Researcher: The target is L-threonylcarbamoyladenylate synthase from Mycoplasma.

Target sequence: MLKNHEENKAIELLKQNKIIILPTDTIYGLSAVYSLENERQINKIKKADLNKRLIILISSLDQLKDLDIVDQTDKELLLSDQPTTVIFKTKDSSVAVRLVKRQDIKNIINTVGPIISTSVNFHKFEPLKTKIDLENFNKDIVVFFDKELNGSASRIYDSINKKYIR

Starting minibinder: GLTEEKREFFMNLLLDYFKENPDEADSKSPDEILELFGDYVKDFSPEEKKEFKEMIEVFQLYIDN

This is the structural model for those sequences.
Amino acid sequence: MLKNHEENKAIELLKQNKIIILPTDTIYGLSAVYSLENERQINKIKKADLNKRLIILISSLDQLKDLDIVDQTDKELLLSDQPTTVIFKTKDSSVAVRLVKRQDIKNIINTVGPIISTSVNFHKFEPLKTKIDLENFNKDIVVFFDKELNGSASRIYDSINKKYIR
Amino acid sequence: GLTEEKREFFMNLLLDYFKENPDEADSKSPDEILELFGDYVKDFSPEEKKEFKEMIEVFQLYIDN
Repeated sequence: MLKNHEENKAIELLKQNKIIILPTDTIYGLSAVYSLENERQINKIKKADLNKRLIILISSLDQLKDLDIVDQTDKELLLSDQPTTVIFKTKDSSVAVRLVKRQDIKNIINTVGPIISTSVNFHKFEPLKTKIDLENFNKDIVVFFDKELNGSASRIYDSINKKYIR
Repeated sequence: GLTEEKREFFMNLLLDYFKENPDEADSKSPDEILELFGDYVKDFSPEEKKEFKEMIEVFQLYIDN
């Protein structure tokens, strides 16, 4: 788990609208406060399509109210033991949401609100895992490393069309 | 709009399509992908076409991270 001073530093940088690298329940993620602009900037760094939608991490189901979701019918899937991302319909588009379980990241999200997260890699390359590789990905991005993470990417449930797509 | 049975059928077609053609998520528009399924969708109402394009967009927006 991250130490208290590391949580506080992550909160500080996120509030400044910076992109940082955080551990998650599964793998390390490029992370920022949720906004369409921050999503586009992370996609740019990854050399991905600027319109790709990234996963939004929340700390509790109550934070779904902040995401303009029109139908929360399948929200209980977020509580699954297996890491599960749910795509919800919003008024204008959609959002993909995952509930974080590790308490250090929950503490950060409780303070700054929902954050976007995606694997640390260029588009179509494998996610980076080691401290050295994560630190070398982009010199302008601060890395919060506690240990190597060997989790699998979450499964993805499309709540609009009622089907797992990954 | 699409019935539940049609929705399931077309979701499976899209899963197979993007599994066999992973680069197409980035290279084709929803309209271009819709045209590839022309015989399946030729009798769709405008609303059914909209629903199918929304299904395509979900795959394109989320599949490669």

Modeller: All the structures and outcomes here are a structural model's predictions, plausible but not measured.

Researcher: Tell me if F59I in the binder is predicted to compromise binding.

Modeller: It isn't; predicted binding strengthens, so we keep it. F59, in helix 4, rests against target I165, whereas isoleucine has no lasting partner. However, neighbouring binder V58 now reaches target I87. Removing the bulky ring may let the helix settle more comfortably.

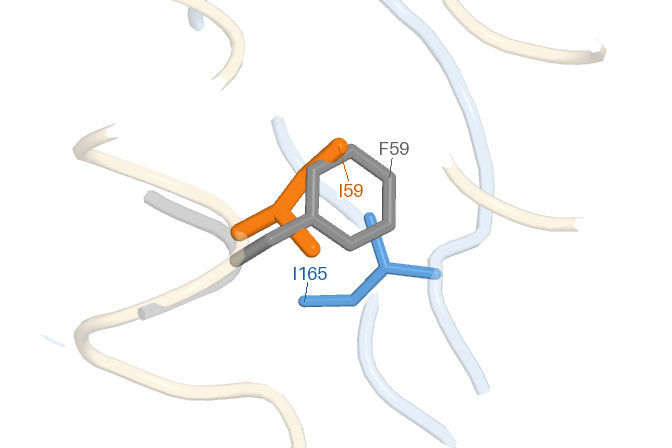
F59I near target I165, with the old side chain gray, the new one orange and target residues blue. Throughout, dashed lines are the polar contacts of just the one model drawn; the text goes by what most predictions agree on, which may be fewer bonds.

Researcher: True or false: the M11R/Y62M candidate is predicted to bind less tightly than the best design so far.

Modeller: True, far less tightly, and it has no reliable pose. M11, in helix 1, lay against target N161 and K163. Y62, in helix 4, nestled among target R53, I87, S94 and A96, hydrogen bonding to S94. Methionine cannot reproduce that ring and hydroxyl, and arginine brings positive charge near a lysine, so either replacement could be responsible.

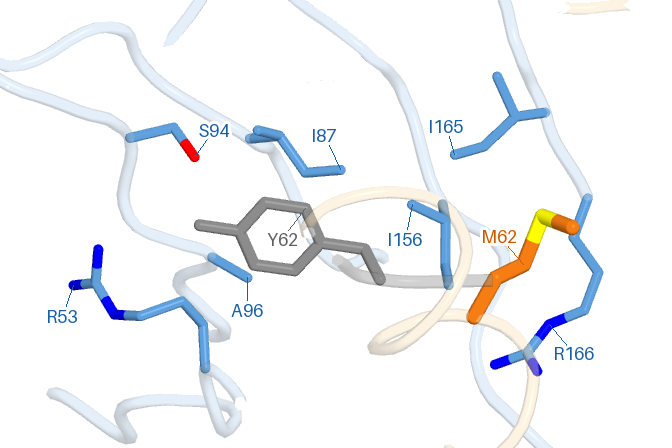
Y62M with target R53, I87, S94 and A96.

Researcher: Does V58R make this a weaker binder in the model?

Modeller: Yes, weaker. Arginine forms a salt bridge with target D158 and touches target I160, while binder D26 adds contact with target H123. But valine's contact with target I87 disappears. I infer that compact hydrophobic packing is worth more here than an ion pair on a long, flexible side chain.

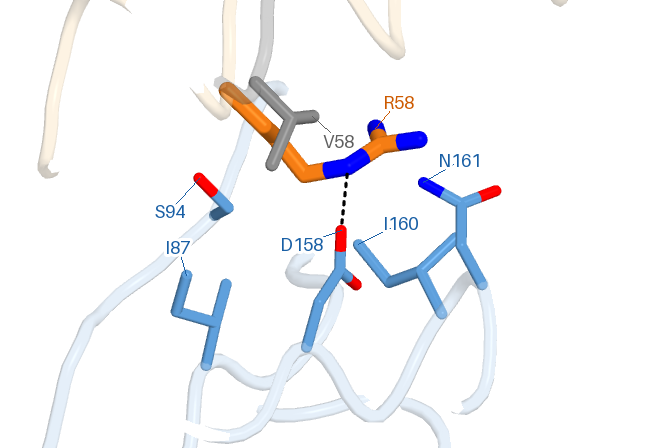
V58R with target I87, D158 and I160.

Researcher: Does R7K give better predicted affinity than the best design so far?

Modeller: No, about equal, so R7 stays. In helix 1, it hydrogen bonds to target N161, while the shorter lysine makes no steady contact. That bond appears to contribute little.

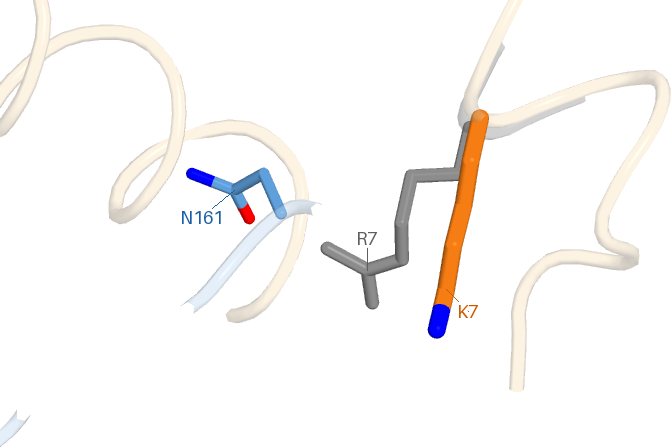
R7K beside target N161.

Researcher: Would the binder be expected to bind better or worse after L15D?

Modeller: Much worse, and the model cannot place it with confidence. L15, in helix 1, lies against target K163 and I165. Aspartate might seem a good partner for lysine, but leucine probably serves to cover the lysine's hydrocarbon stem and the isoleucine, which a short, charged group does poorly.

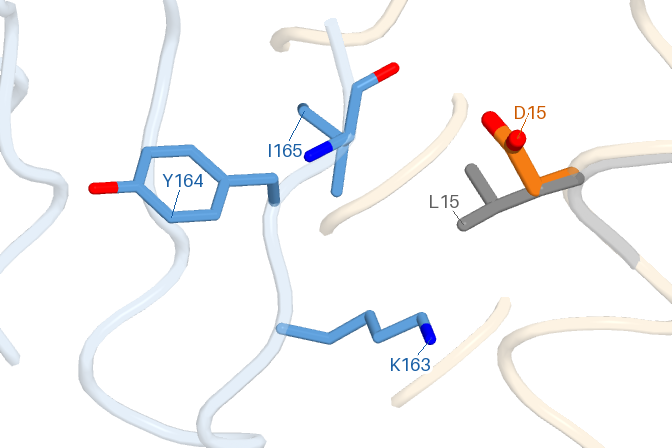
L15D laid onto the earlier design's pose, beside target K163, Y164 and I165.

Researcher: Tell me if E8D compromises predicted binding.

Modeller: It doesn't; it strengthens it in the model, and joins F59I in the best design so far. E8, in helix 1, only grazes target K163 at this stage, whereas aspartate forms a salt bridge with it. The shorter side chain seems to position the same charge better, although binder L15 loses touch with that lysine.

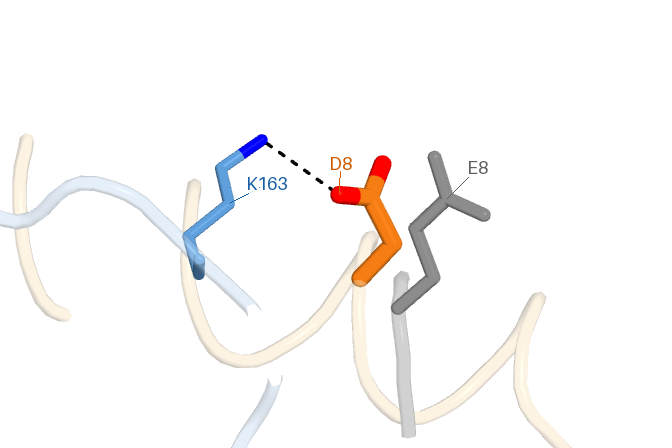
E8D beside target K163.

Researcher: True or false: the L61Q candidate is expected to bind less tightly than the best design so far.

Modeller: False; it is predicted to bind more tightly and is carried forward. L61, in helix 4, lies against target R53, with a hydrogen bond between their backbones. Glutamine keeps the packing and also bonds to R53's backbone, while binder L15 regains target K163. A polar side chain may suit this charged target loop better than leucine.

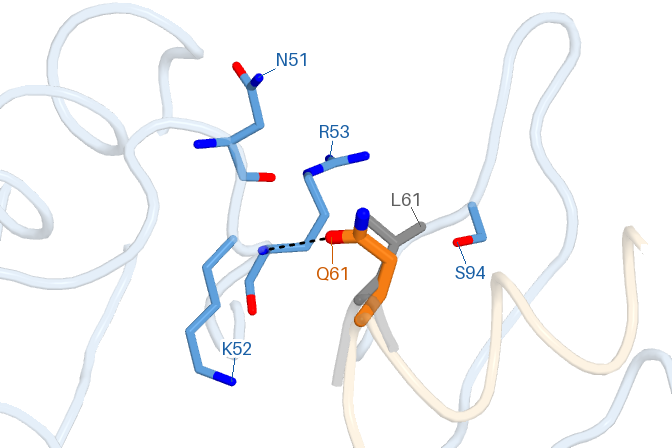
L61Q with target N51, K52, R53 and S94.

Researcher: Does D43G/M55Q weaken predicted binding?

Modeller: Yes, it is weaker. Binder position 43 is in a loop, with no steady target contact either way. In helix 4, glutamine sits closer against target N161 than M55, which only brushes it. The contacts don't explain the decline, and I cannot separate the replacements.

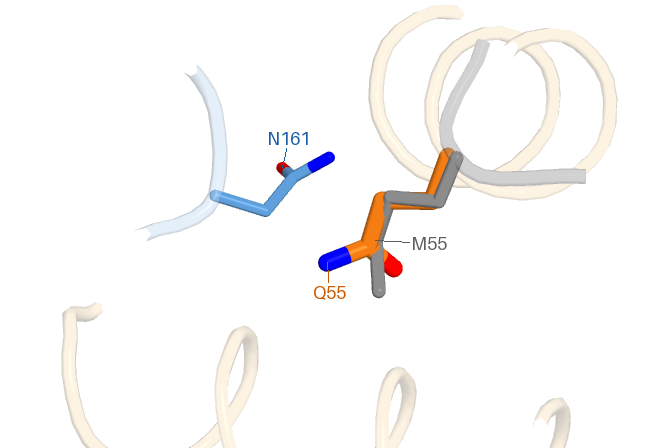
M55Q beside target N161.

Researcher: Does N65Y improve computed affinity over the best design so far?

Modeller: No, computed affinity is poorer. N65, the binder's last residue, hydrogen bonds to the backbone of target R53, touches target I55 and bonds through its own backbone to target R166. Tyrosine retains these and adds packing and a hydrogen bond with target L54. The contacts offer no explanation, though the ring may be awkward to accommodate.

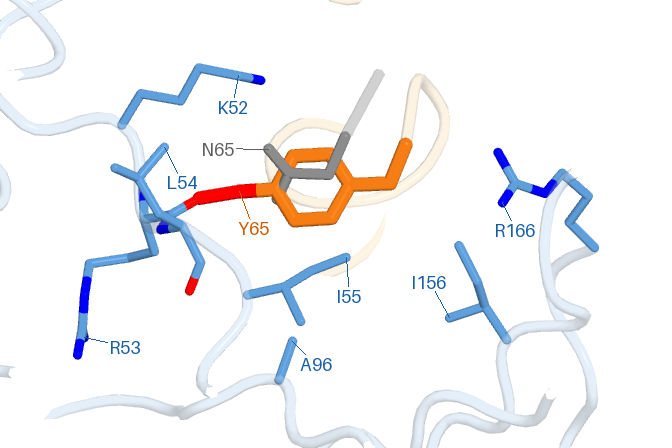
N65Y with target R53, L54, I55 and R166.

Researcher: Would predicted binding be better or worse after D64Q?

Modeller: Neither, it should be similar, so D64 stays. It sits in the binder's tail and only skims target K52 and R166. Glutamine does likewise and also brushes target H123. With such glancing contacts, the negative charge seems dispensable.

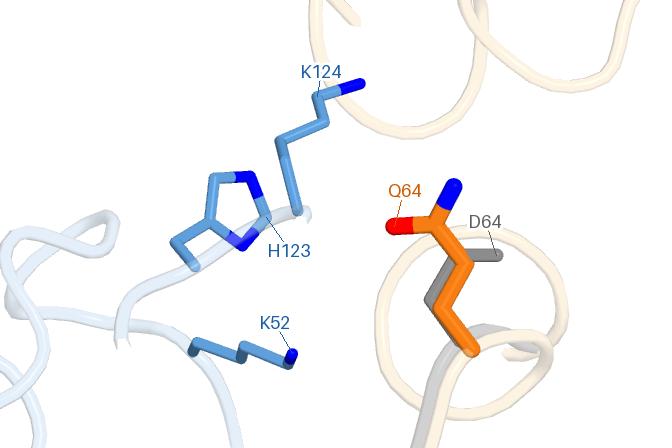
D64Q near target K52, H123 and K124.

Researcher: Tell me if Q61E is expected to compromise binding.

Modeller: No, predicted binding is intact but no better, so Q61 remains. Glutamate keeps the same packing and hydrogen bond with target R53. Binder I63 gains a backbone bond to target R166, and binder N65 a bond to target K52, without clear benefit. Polarity and shape may matter more than charge at position 61.

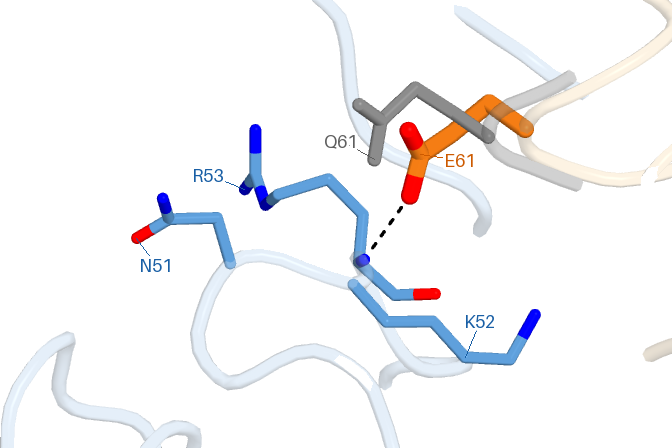
Q61E with target N51, K52 and R53.

Researcher: True or false: in the model, the Y62P candidate binds less tightly than the best design so far.

Modeller: True, predicted binding falls sharply and the pose shifts. Proline touches only target K52, abandoning the tyrosine's site around target I87, S94 and A96. Some new packing appears elsewhere, but binder D23 loses its salt bridge to target K124, and binder D26 its hydrogen bond to target H123. Tyrosine looks like an anchor, and proline may also distort the helix end.

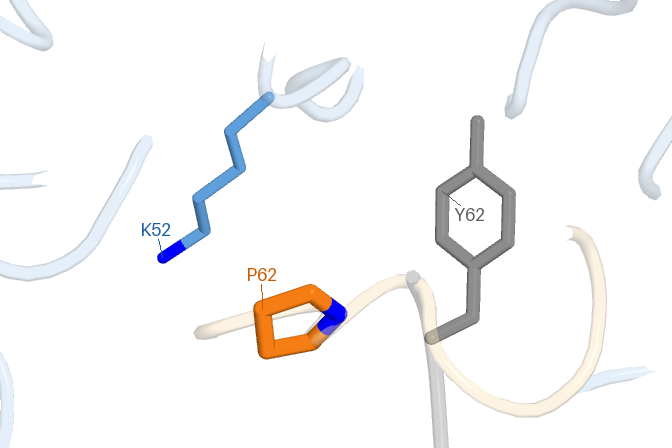
Y62P near target K52, with the old binder laid onto the new pose.

Researcher: Does N12D/I63K make this a weaker binder, according to the predictions?

Modeller: Yes, weaker. In helix 1, N12's hydrogen bond to target K163 becomes a salt bridge. In the tail, I63 only grazed target I165 and R166, and lysine makes a backbone bond to R166. Yet binder D23 loses its bridge to target K124, D26 its bond to target H123, and Y62 its packing against target S94. Those losses may outweigh the gains, though I cannot say which replacement causes them.

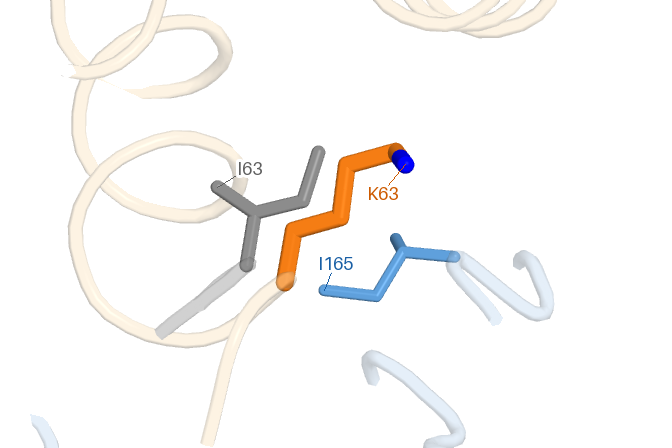
I63K near target I165.

Researcher: Does N12Y give better predicted affinity than the best design so far?

Modeller: No, poorer. Tyrosine hardly reaches target K163, so asparagine's hydrogen bond is gone, and binder D8 loses its salt bridge too. The large ring probably disrupts the polar arrangement around that lysine.

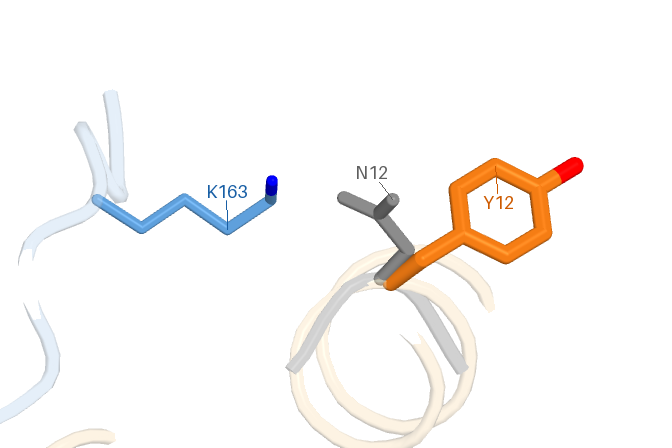
N12Y beside target K163.

Researcher: Would the binder be expected to bind better or worse after L34A/V58I?

Modeller: Better, and both replacements are carried forward. Position 34, in helix 3, has no steady target contact before or after. At 58, isoleucine keeps valine's contact with target I87 and extends to target I160. Fuller hydrophobic packing is a plausible reason, but no candidate isolates it from L34A.

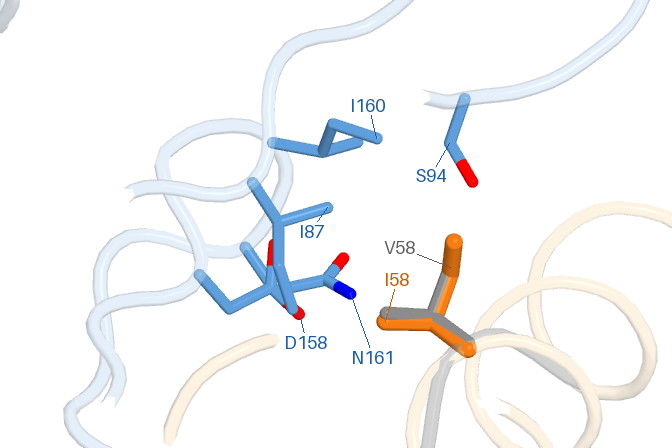
V58I with target I87, D158 and I160.

Researcher: Tell me if L15I/Y62Q compromises binding in the model.

Modeller: Yes, predicted binding is severely compromised. Isoleucine at 15 still meets target K163 and I165. Glutamine at 62 touches target I87 and bonds to the backbone of target R53, but gives up target S94 and A96. Binder I58 also loses target I87, and binder Q61 its packing against R53. I suspect the missing tyrosine, though L15I may contribute.

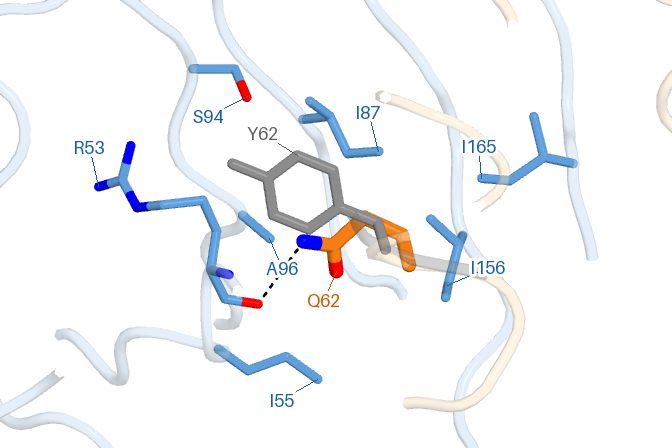
Y62Q with target R53, I87, S94 and A96.

Researcher: True or false: the Y62R candidate has weaker computed binding than the best design so far.

Modeller: True, far weaker, and the binder shifts position. Arginine makes only a backbone hydrogen bond to target K52. Binder I63 moves against target I55 and I87, and binder I58 against target D158, apparently without compensating. Length and hydrogen-bonding groups seem no substitute for tyrosine's ring and hydroxyl in this partly hydrophobic site.

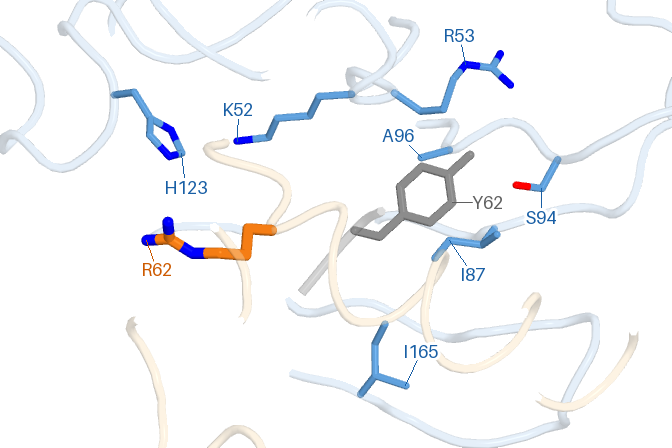
Y62R with target K52, R53, I87, S94 and A96.

Researcher: Does M55T make it a weaker binder in the model?

Modeller: Yes, much weaker. Threonine gains a hydrogen bond and closer contact with target N161, which methionine only brushed. However, binder I58 loses target I160, and binder Y62 no longer presses against target S94. Methionine may help seat helix 4, which would also fit the decline with D43G/M55Q.

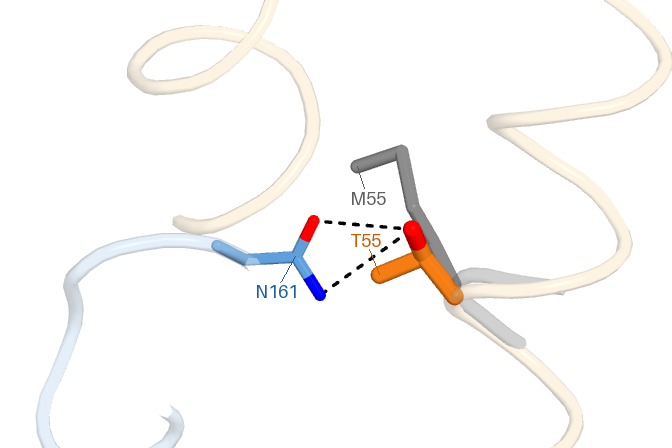
M55T beside target N161.

Researcher: Which design comes out best overall?

Modeller: The one carrying E8D/L34A/V58I/F59I/L61Q. It is predicted to bind far better than the starting design, with a confidently modelled interface.

Final sequence: GLTEEKRDFFMNLLLDYFKENPDEADSKSPDEIAELFGDYVKDFSPEEKKEFKEMIEIIQQYIDN

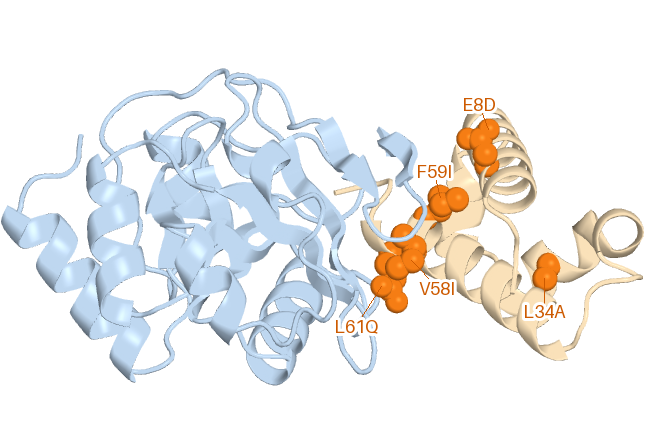
The final complex, with the target pale blue, the binder pale orange and side chains that differ from the start as orange spheres.

Researcher: What does this target want from a binder?

Modeller: The predictions favor tyrosine at binder position 62, lying among target R53, I87 and A96 and hydrogen bonding to target S94. Every candidate without it fares far worse. Nearby, they favor a branched hydrophobic residue at 58 for target I87 and I160, isoleucine over phenylalanine at 59, glutamine or glutamate at 61 beside target R53, and asparagine over tyrosine at 65.

Around target K163, they favor small polar partners, D8 and N12, with hydrophobic M11 and L15 alongside, the leucine also covering target I165. Binder D23 and D26, in helix 2, supply acidic partners for target K124 and H123, though neither is replaced in any candidate. Positions 7 and 64 tolerate the replacements tried.

The predictions argue against charge at 15 or 58, a bulky ring at 12, and polar replacements for M55. An added hydrogen bond or salt bridge tends not to pay when it disturbs the packing around binder positions 58 and 62.